Side-chain swaps in a nanobody against a DUF1330 protein

Our target is a DUF1330 domain-containing protein from Rhodobacterales, and our binder is a nanobody.

Here is the target sequence: MKKETKMSVLVFALTTPNPNDIEALNIYIGTTKPLLEEVGAEIIQGFEISQTIVGEALPDVVTIVRYPDRAAVDRVFESTEYHALRSIRERAFLKYQIGLVLEQPSQTELNSQPPA

And here is the starting nanobody: DVQLVESGGGLVQAGGSLRLSCAASGFTFSVAYMYWGRQAPGKGREWVSFITSKDGSTAYASSVKGRFTISRDNAKNTLYLQMNNLKPEDTALYYCAKLSMRTIFDASFSWGQGTQVTVSS

Modelled complex:
């Protein structure tokens, strides 16, 4: 079977909200959620971190978003709307980190590929 | 399914003290961001204080800073607000609230029914 030609991209967010500025948090959510919807991005999982077991304190919230492709990621993070949020984002979060997950083929796709 | 039940309100003279409690159930209390808010008659809702889930960091509205202390007892699933040096302006319905952020895009509050605090001069 041919592997999927469309390679979705996972993006994760590690965030700690600023509890002193819920208004900024609401503005951030109200602006960014439609941007994700416009490009077909889908929030697939979220976690509230209960405790850091080892290392420096982790941010409080983990969010995993699936974008249909890399271009969709760029359309959100390079958008005028996202850039205009800089001051709101700095108010809304004490910690804010966004990362791309390295794409890897599924085990099924690996087994169907010829060697190099 | 989330239940927040406040108690400890009442009538108190200006300069006096009260301690409010909020009994929580229906969720994992120890990981929740917990808040106290208040609403005076005919006024909008005002945030008073919060306490975080992880390290117990706290913050206060400027109008109550230095007079009110938020705390939590995770073993008893109970949130507290110690209110000292009360003023007539503190008269309000006080309620606790739980913030849930299951993702960066999904912030919601659950509220208790509230407990009345009335400060007489």
């Amino acid at each position: 079977m041919k592997k999927e030609t469309k390679m979705s991209v996972l993006v994760f967010a590690l965030t700690t909200p600023n509890p002193n500025d819920i208004e900024a948090l609401n503005i951030y959510i109200g602006t960014t959620k439609p941007l994700l919807e416009e490009v077909g991005a889908e929030i697939i999982q979220g976690f509230e971190i209960s405790q850091t077991i080892v290392g420096e304190a982790l941010p409080d919230v983990v969010t995993i978003v699936r974008y249909p492709d890399r271009a969709a990621v760029d359309r959100v993070f390079e958008s005028t709307e996202y850039h205009a949020l800089r001051s709101i984002r700095e108010r809304a979060f004490l910690k804010y980190q966004i990362g791309l997950v390295l794409e890897q083929p599924s085990q099924t796709e690996l087994n169907s590929q010829p060697p190099a | 399914d989330v239940q927040l039940v406040e108690s400890g309100g009442g009538l108190v003279q200006a300069g006096g003290s009260l301690r409010l409690s909020c009994a929580a159930s229906g969720f994992t209390f120890s990981v929740a961001y917990m808040y106290w808010g208040r609403q005076a008659p005919g006024k909008g809702r005002e945030w008073v204080s919060f306490i975080t889930s992880k390290d117990g960091s706290t913050a206060y509205a400027s109008s109550v800073k230095g007079r009110f202390t938020i705390s939590r007892d995770n073993a008893k699933n109970t949130l507290y607000l110690q209110m000292n040096n009360l003023k007539p302006e503190d008269t309000a319905l006080y309620y606790c609230a739980k913030l849930s952020m299951r993702t960066i895009f999904d912030a919601s509050f659950s509220w208790g029914q509230g407990t009345q605090v009335t400060v007489s001069s």

The site spans strands and helices of the target. The strands contribute T15, I43, D60, T63 and Y96, the helices offer I22, L25, Y28, K33 and L36, and loops add P19, N20 and F93. The nanobody meets this surface with its three binding loops, CDR1, CDR2 and CDR3. Numbering runs sequentially along each chain, with no antibody scheme.

All structures and outcomes here are computed, and none has been confirmed by experiment. Every swap is in the binder, and each trial is built on, and compared with, the best design so far.

Trial 1 is Y35V+R102Q. In CDR1, Y35 rests on target P19, while R102 in CDR3 forms a backbone-to-backbone hydrogen bond with target F47. The pair makes predicted binding weaker. No reliable bound structure emerges, so we cannot tell which swap is responsible.

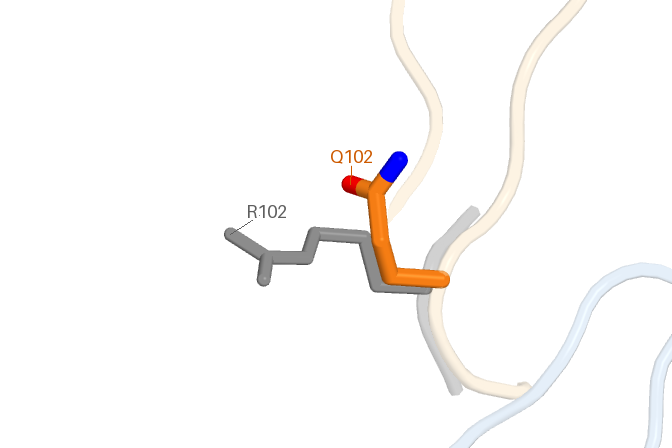
R102Q is shown with the old side chain gray and the new one orange; target residues, blue in these close-ups, are too distant to appear here. These views use one predicted model apiece and draw its polar contacts as dashes; the description keeps to bonds found in a majority of the models.

Trial 2 is F50K+R102Q, combining the same CDR3 swap with one in CDR2, where F50 lies against target P19 and N20. This variant is predicted to be affinity-lowering. Its placement on the target is uncertain. R102Q is common to both setbacks, but it is never tried alone.

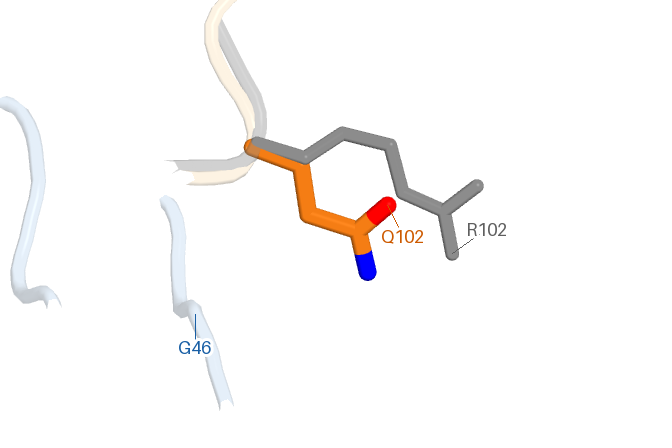
R102Q is shown beside target G46.

Trial 3 is Y35L+F105E. Y35 touches target P19, and F105 in CDR3 sits among target K33, L36, I43 and T63. Under these swaps, modelled binding is worse. There is no dependable structure to inspect, though burying a charged glutamate beside leucine and isoleucine is plausibly costly, as is losing the ring at 35.

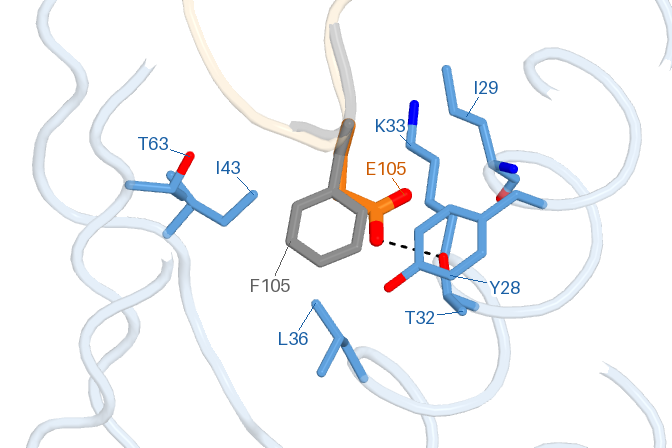
F105E is shown among target residues including K33, L36, I43 and T63.

Trial 4 is K54M+M101E. K54 in CDR2 forms a salt bridge with target D60 and hydrogen-bonds to the backbone of target L58. M101 in CDR3 touches target P17, L25 and V61, and its backbone bonds to target E48. Together the swaps weaken computed binding, and the binder finds no convincing position. Either could hurt: one removes a charge pair, and the other brings charge to a nonpolar patch.

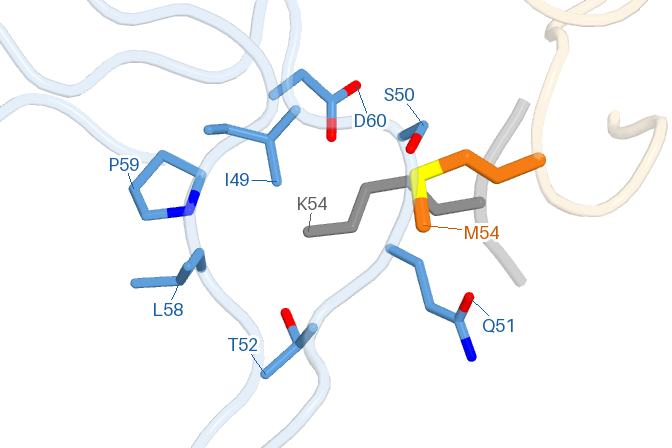
K54M is shown with nearby target residues, including L58, P59 and D60.

Trial 5 is I104M. This CDR3 isoleucine nestles among target T15, Y28, T63 and F93, with a backbone hydrogen bond to T63. The variant is predicted to be strongly affinity-enhancing, and becomes the best design so far. Methionine keeps those contacts and also reaches target Y96. Being longer, unbranched and more flexible, it probably fits this partly aromatic pocket more closely.

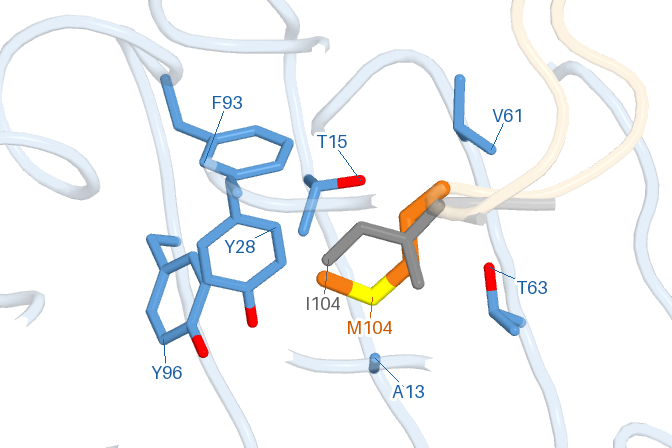
I104M is shown among target residues including T15, Y28, T63, F93 and Y96.

Trial 6 is V31N+M104P. V31 in CDR1 touches target S50, and M104 occupies the pocket we just saw. With these swaps, expected binding is far worse, and no trustworthy complex forms. Proline is a reasonable suspect, since it is short, constrains the loop and has no backbone NH to donate, but V31N may contribute.

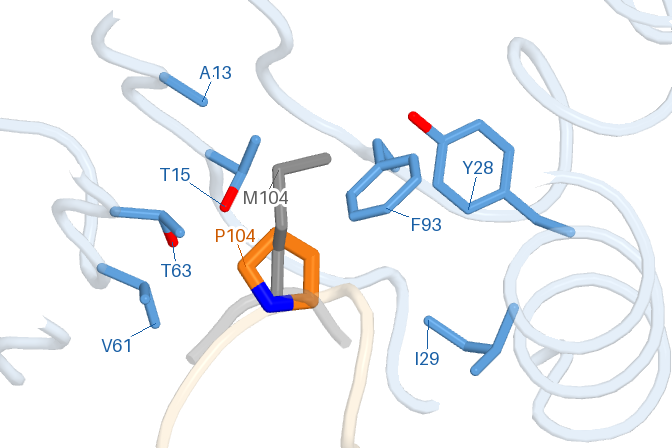
M104P is shown with target residues including T15, Y28, T63 and F93.

Trial 7 is L99M, at a CDR3 leucine that only grazes target I22. The swap makes predicted binding essentially no different, so leucine stays. Methionine settles against target P17, apparently exchanging one modest nonpolar contact for another.

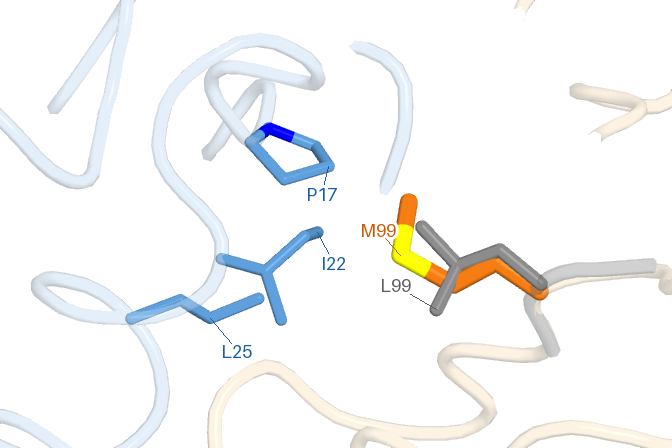
L99M is shown with target P17, I22 and L25.

Trial 8 is S53N+M104I. S53 in CDR2 has no consistent target partner, while M104 fills the pocket by target Y28 and Y96. The variant is computed to lower affinity. N53 stays free of the target, and isoleucine touches the same residues as methionine, this time including Y96. Given trial 5, the return to isoleucine is the likely cause, but simply reaching Y96 cannot explain methionine's advantage.

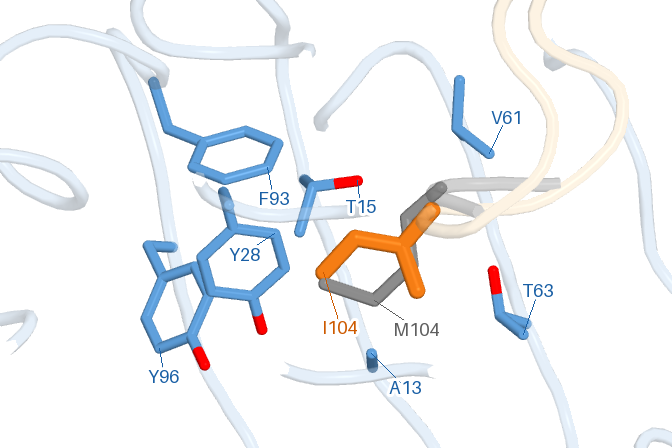
M104I is shown among target residues including Y28, T63, F93 and Y96.

Trial 9 is T52S+A107L. T52 in CDR2 brushes target P19, and A107 in CDR3 rests on target L25. Under this pair, modelled binding is better, and both swaps carry forward. S52 makes no lasting contact and L107 stays on L25, while binder V31 and M101 lose their contacts with target S50 and L25, respectively. The larger leucine may cover the helix better, though we cannot separate the two swaps.

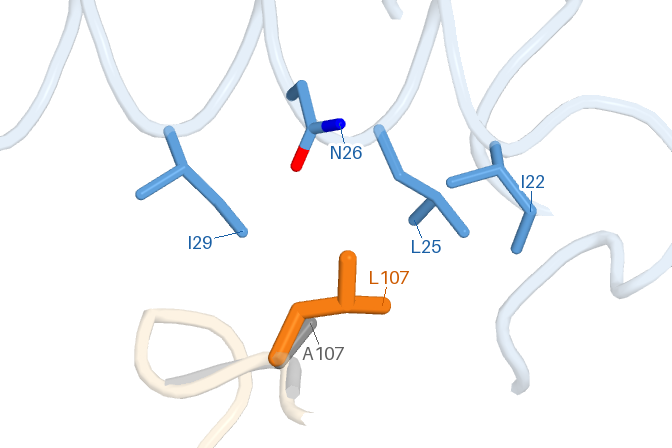
A107L is shown beside target I22, L25, N26 and I29.

Trial 10 is Y35I. At this point the tyrosine both leans on target P19 and hydrogen-bonds to its backbone. The swap makes predicted binding weaker. Isoleucine has no stable hold on the target, although binder W47 now touches target N20 and binder K54 lies against target D60. A short aliphatic side chain seems unable to replace tyrosine's reach and hydrogen bond.

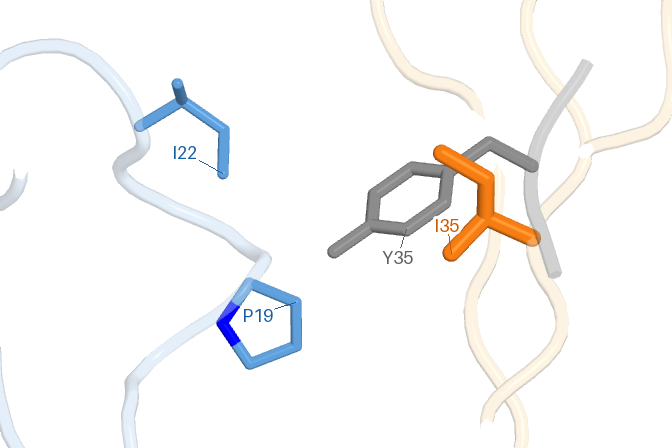
Y35I is shown with target P19 and I22.

Trial 11 is F105Y, at the ring surrounded by target K33, L36, I43 and T63. The variant is predicted to be affinity-preserving, and is not kept. Tyrosine meets the same residues, suggesting that the ring does the work and the added hydroxyl is tolerated.

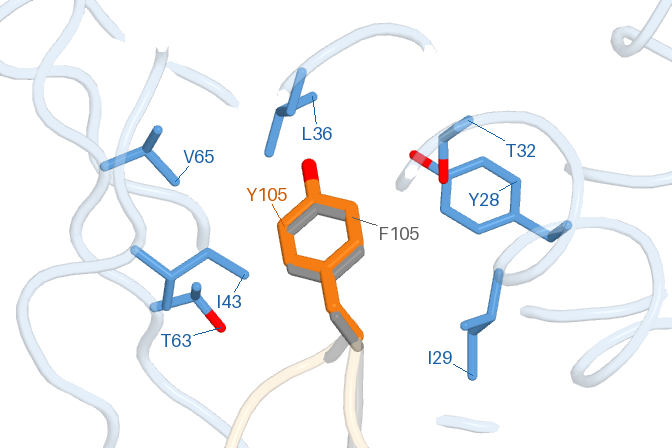
F105Y is shown among target residues including Y28, L36, I43 and T63.

Trial 12 is S53N+F105Y. S53 still has no regular partner, and F105 has the same target neighbors. With both swaps, computed binding is better, giving a new best design so far. N53 remains out of steady contact and Y105 keeps the ring's partners, so the contacts do not explain the gain. Comparison with trial 11 points to N53, either by itself or in combination with Y105.

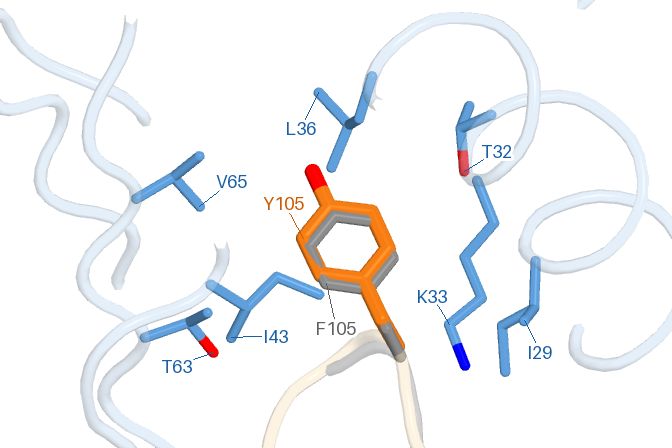
F105Y is shown with target residues including K33, L36, I43 and T63.

Trial 13 is Y35V+L107V. Y35 bonds to the backbone of target P19, and L107 now lightly skims target I22, L25, N26 and I29. The pair makes predicted binding much weaker. V35 loses touch with the target, while V107 sits on L25. Binder K54 gains a bond to the backbone of target I49, but binder Y33 leaves target P19 and binder Y105 leaves target K33. Shortening residue 35 probably hurts as in trial 10, and the share due to V107 is unknown.

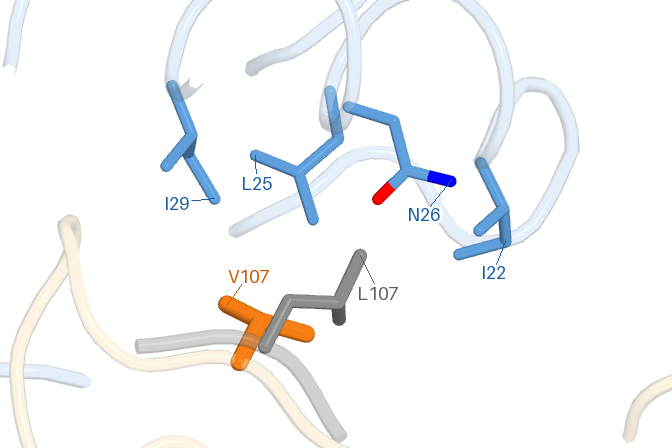
L107V is shown beside target I22, L25, N26 and I29.

Trial 14 is Y33K+M101K. Y33 in CDR1 touches target P19 and hydrogen-bonds to target D60, while M101 lies on target P17. The variant is modelled as sharply affinity-lowering, with no credible bound arrangement. Both charges tried at 101 have now accompanied a loss, which fits a preference for nonpolar side chains, although each came with another swap.

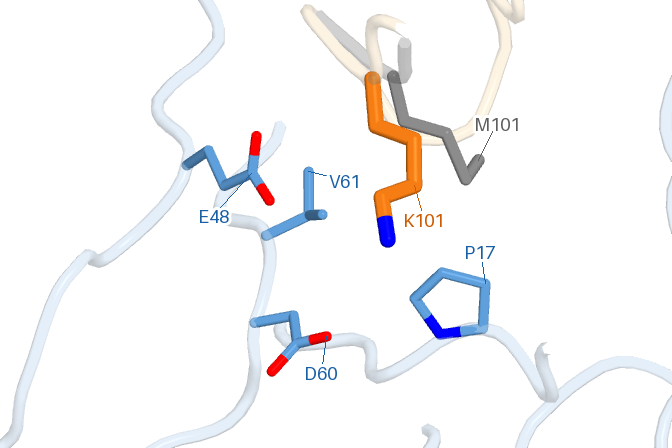
M101K is shown with target P17, E48, D60 and V61.

Trial 15 is L99M, on a design where L99 has no persistent target contact. Under this swap, expected binding is better, and we carry it forward. M99 now meets target P19, and binder Y35 and the framework residue W47 both pick up target I22, while binder Y105 loses target K33. Packing around P19 and I22 may have tightened. The same swap was neutral in trial 7, so its value appears to depend on the rest of the binder.

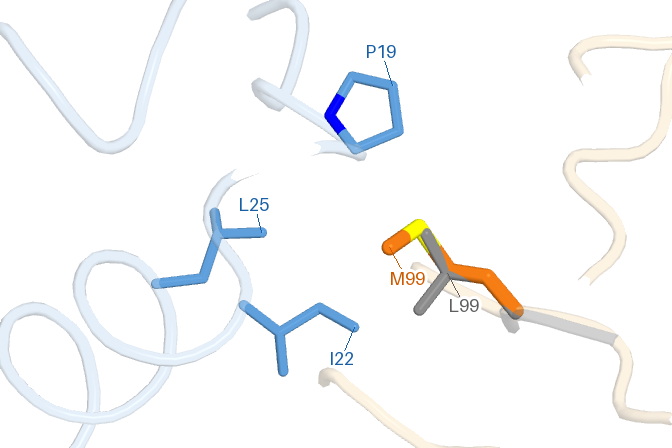
L99M is shown with target P19, I22 and L25.

Trial 16 is Y35R. The tyrosine bonds to the backbone of target P19 and rests against target I22. The swap weakens computed binding. Arginine keeps both interactions, while binder M99 gains target P17 and binder L107 loses target L25. The cost might lie in that rearrangement, or in placing a flexible, charged group against a nonpolar surface.

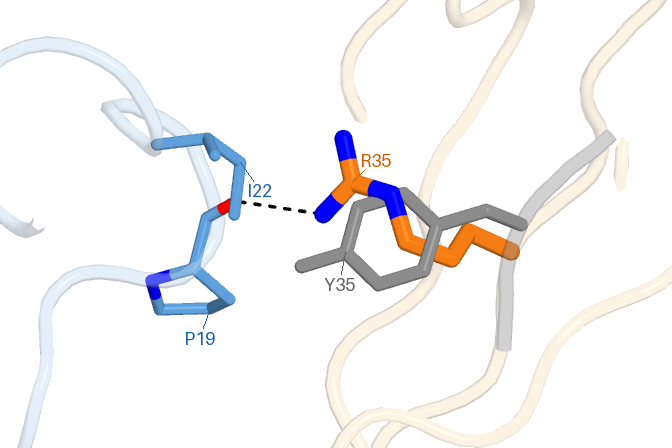
Y35R is shown with target P19 and I22.

Trial 17 is F50Y+A59L, both in CDR2. F50 covers target P19 and N20, and A59 just reaches N20. This variant is predicted to lower affinity. Y50 keeps only P19, and L59 takes up N20. Binder Y33 and M99 gain target P17, binder Y105 regains target K33, and binder L107 loses target L25. These mixed changes offer no clear explanation.

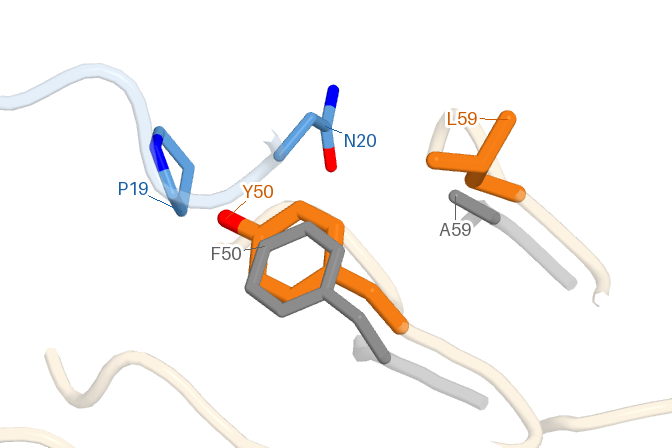
F50Y and A59L are shown with target P19 and N20.

Trial 18 is F50Q, replacing that same ring over target P19 and N20. Under this swap, modelled binding is about the same, so phenylalanine stays. Glutamine holds P19 but drops N20, and binder M99 gains target P17. Neither an aromatic ring at 50 nor its contact with N20 seems essential.

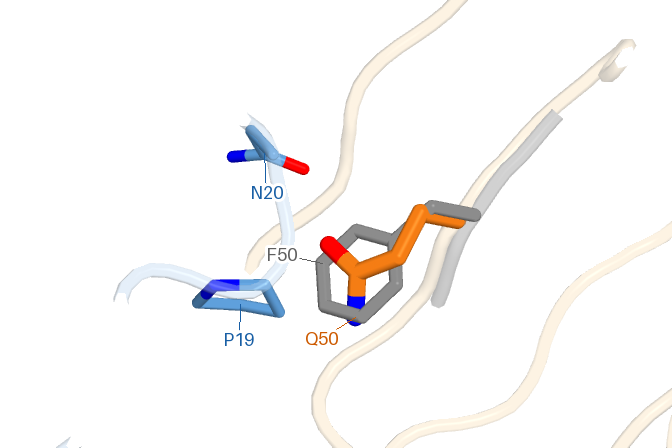
F50Q is shown with target P19 and N20.

The overall best is the design from trial 15, carrying T52S+S53N+L99M+I104M+F105Y+A107L. It is predicted to bind far better than the start, with a confidently modelled interface.

Here is its sequence: DVQLVESGGGLVQAGGSLRLSCAASGFTFSVAYMYWGRQAPGKGREWVSFISNKDGSTAYASSVKGRFTISRDNAKNTLYLQMNNLKPEDTALYYCAKMSMRTMYDLSFSWGQGTQVTVSS

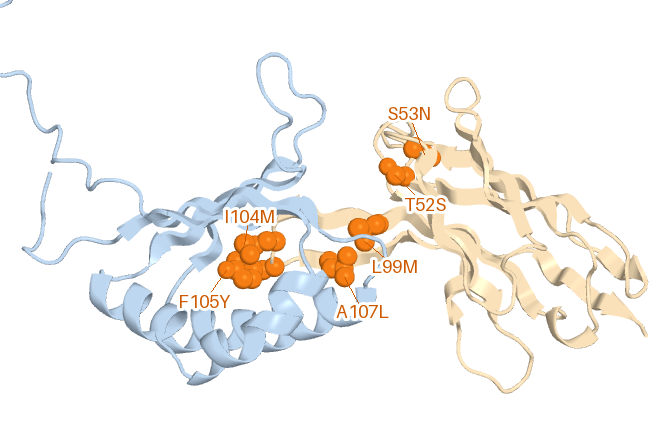
The whole final complex is shown with the target pale blue, the binder pale orange, and side chains that differ from the start as orange spheres.

So what does this target want from a binder? The predictions favor a largely nonpolar CDR3 face spread across its strands and helices. The clearest preference is for methionine over isoleucine at binder position 104, in the pocket formed by target T15, Y28, T63, F93 and Y96, with a backbone bond to T63. Beside it, position 105 accepts phenylalanine or tyrosine against target L36 and I43. Binder M101 and L107 cover target L25, and methionine at 99 can help near target P19, depending on its surroundings. Binder S52 and N53 belong to favorable pairs of swaps, though neither has a steady contact.

In the other loops, the predictions favor tyrosine at 35, reaching the backbone of target P19, over both isoleucine and arginine. The best design also keeps binder Y33 and K54 as polar partners for target D60, while position 50 tolerates glutamine. The things to avoid are shorter aliphatic side chains or arginine at 35 and, on the less certain evidence of paired swaps, proline at 104, a charge at 101 and glutamate at 105.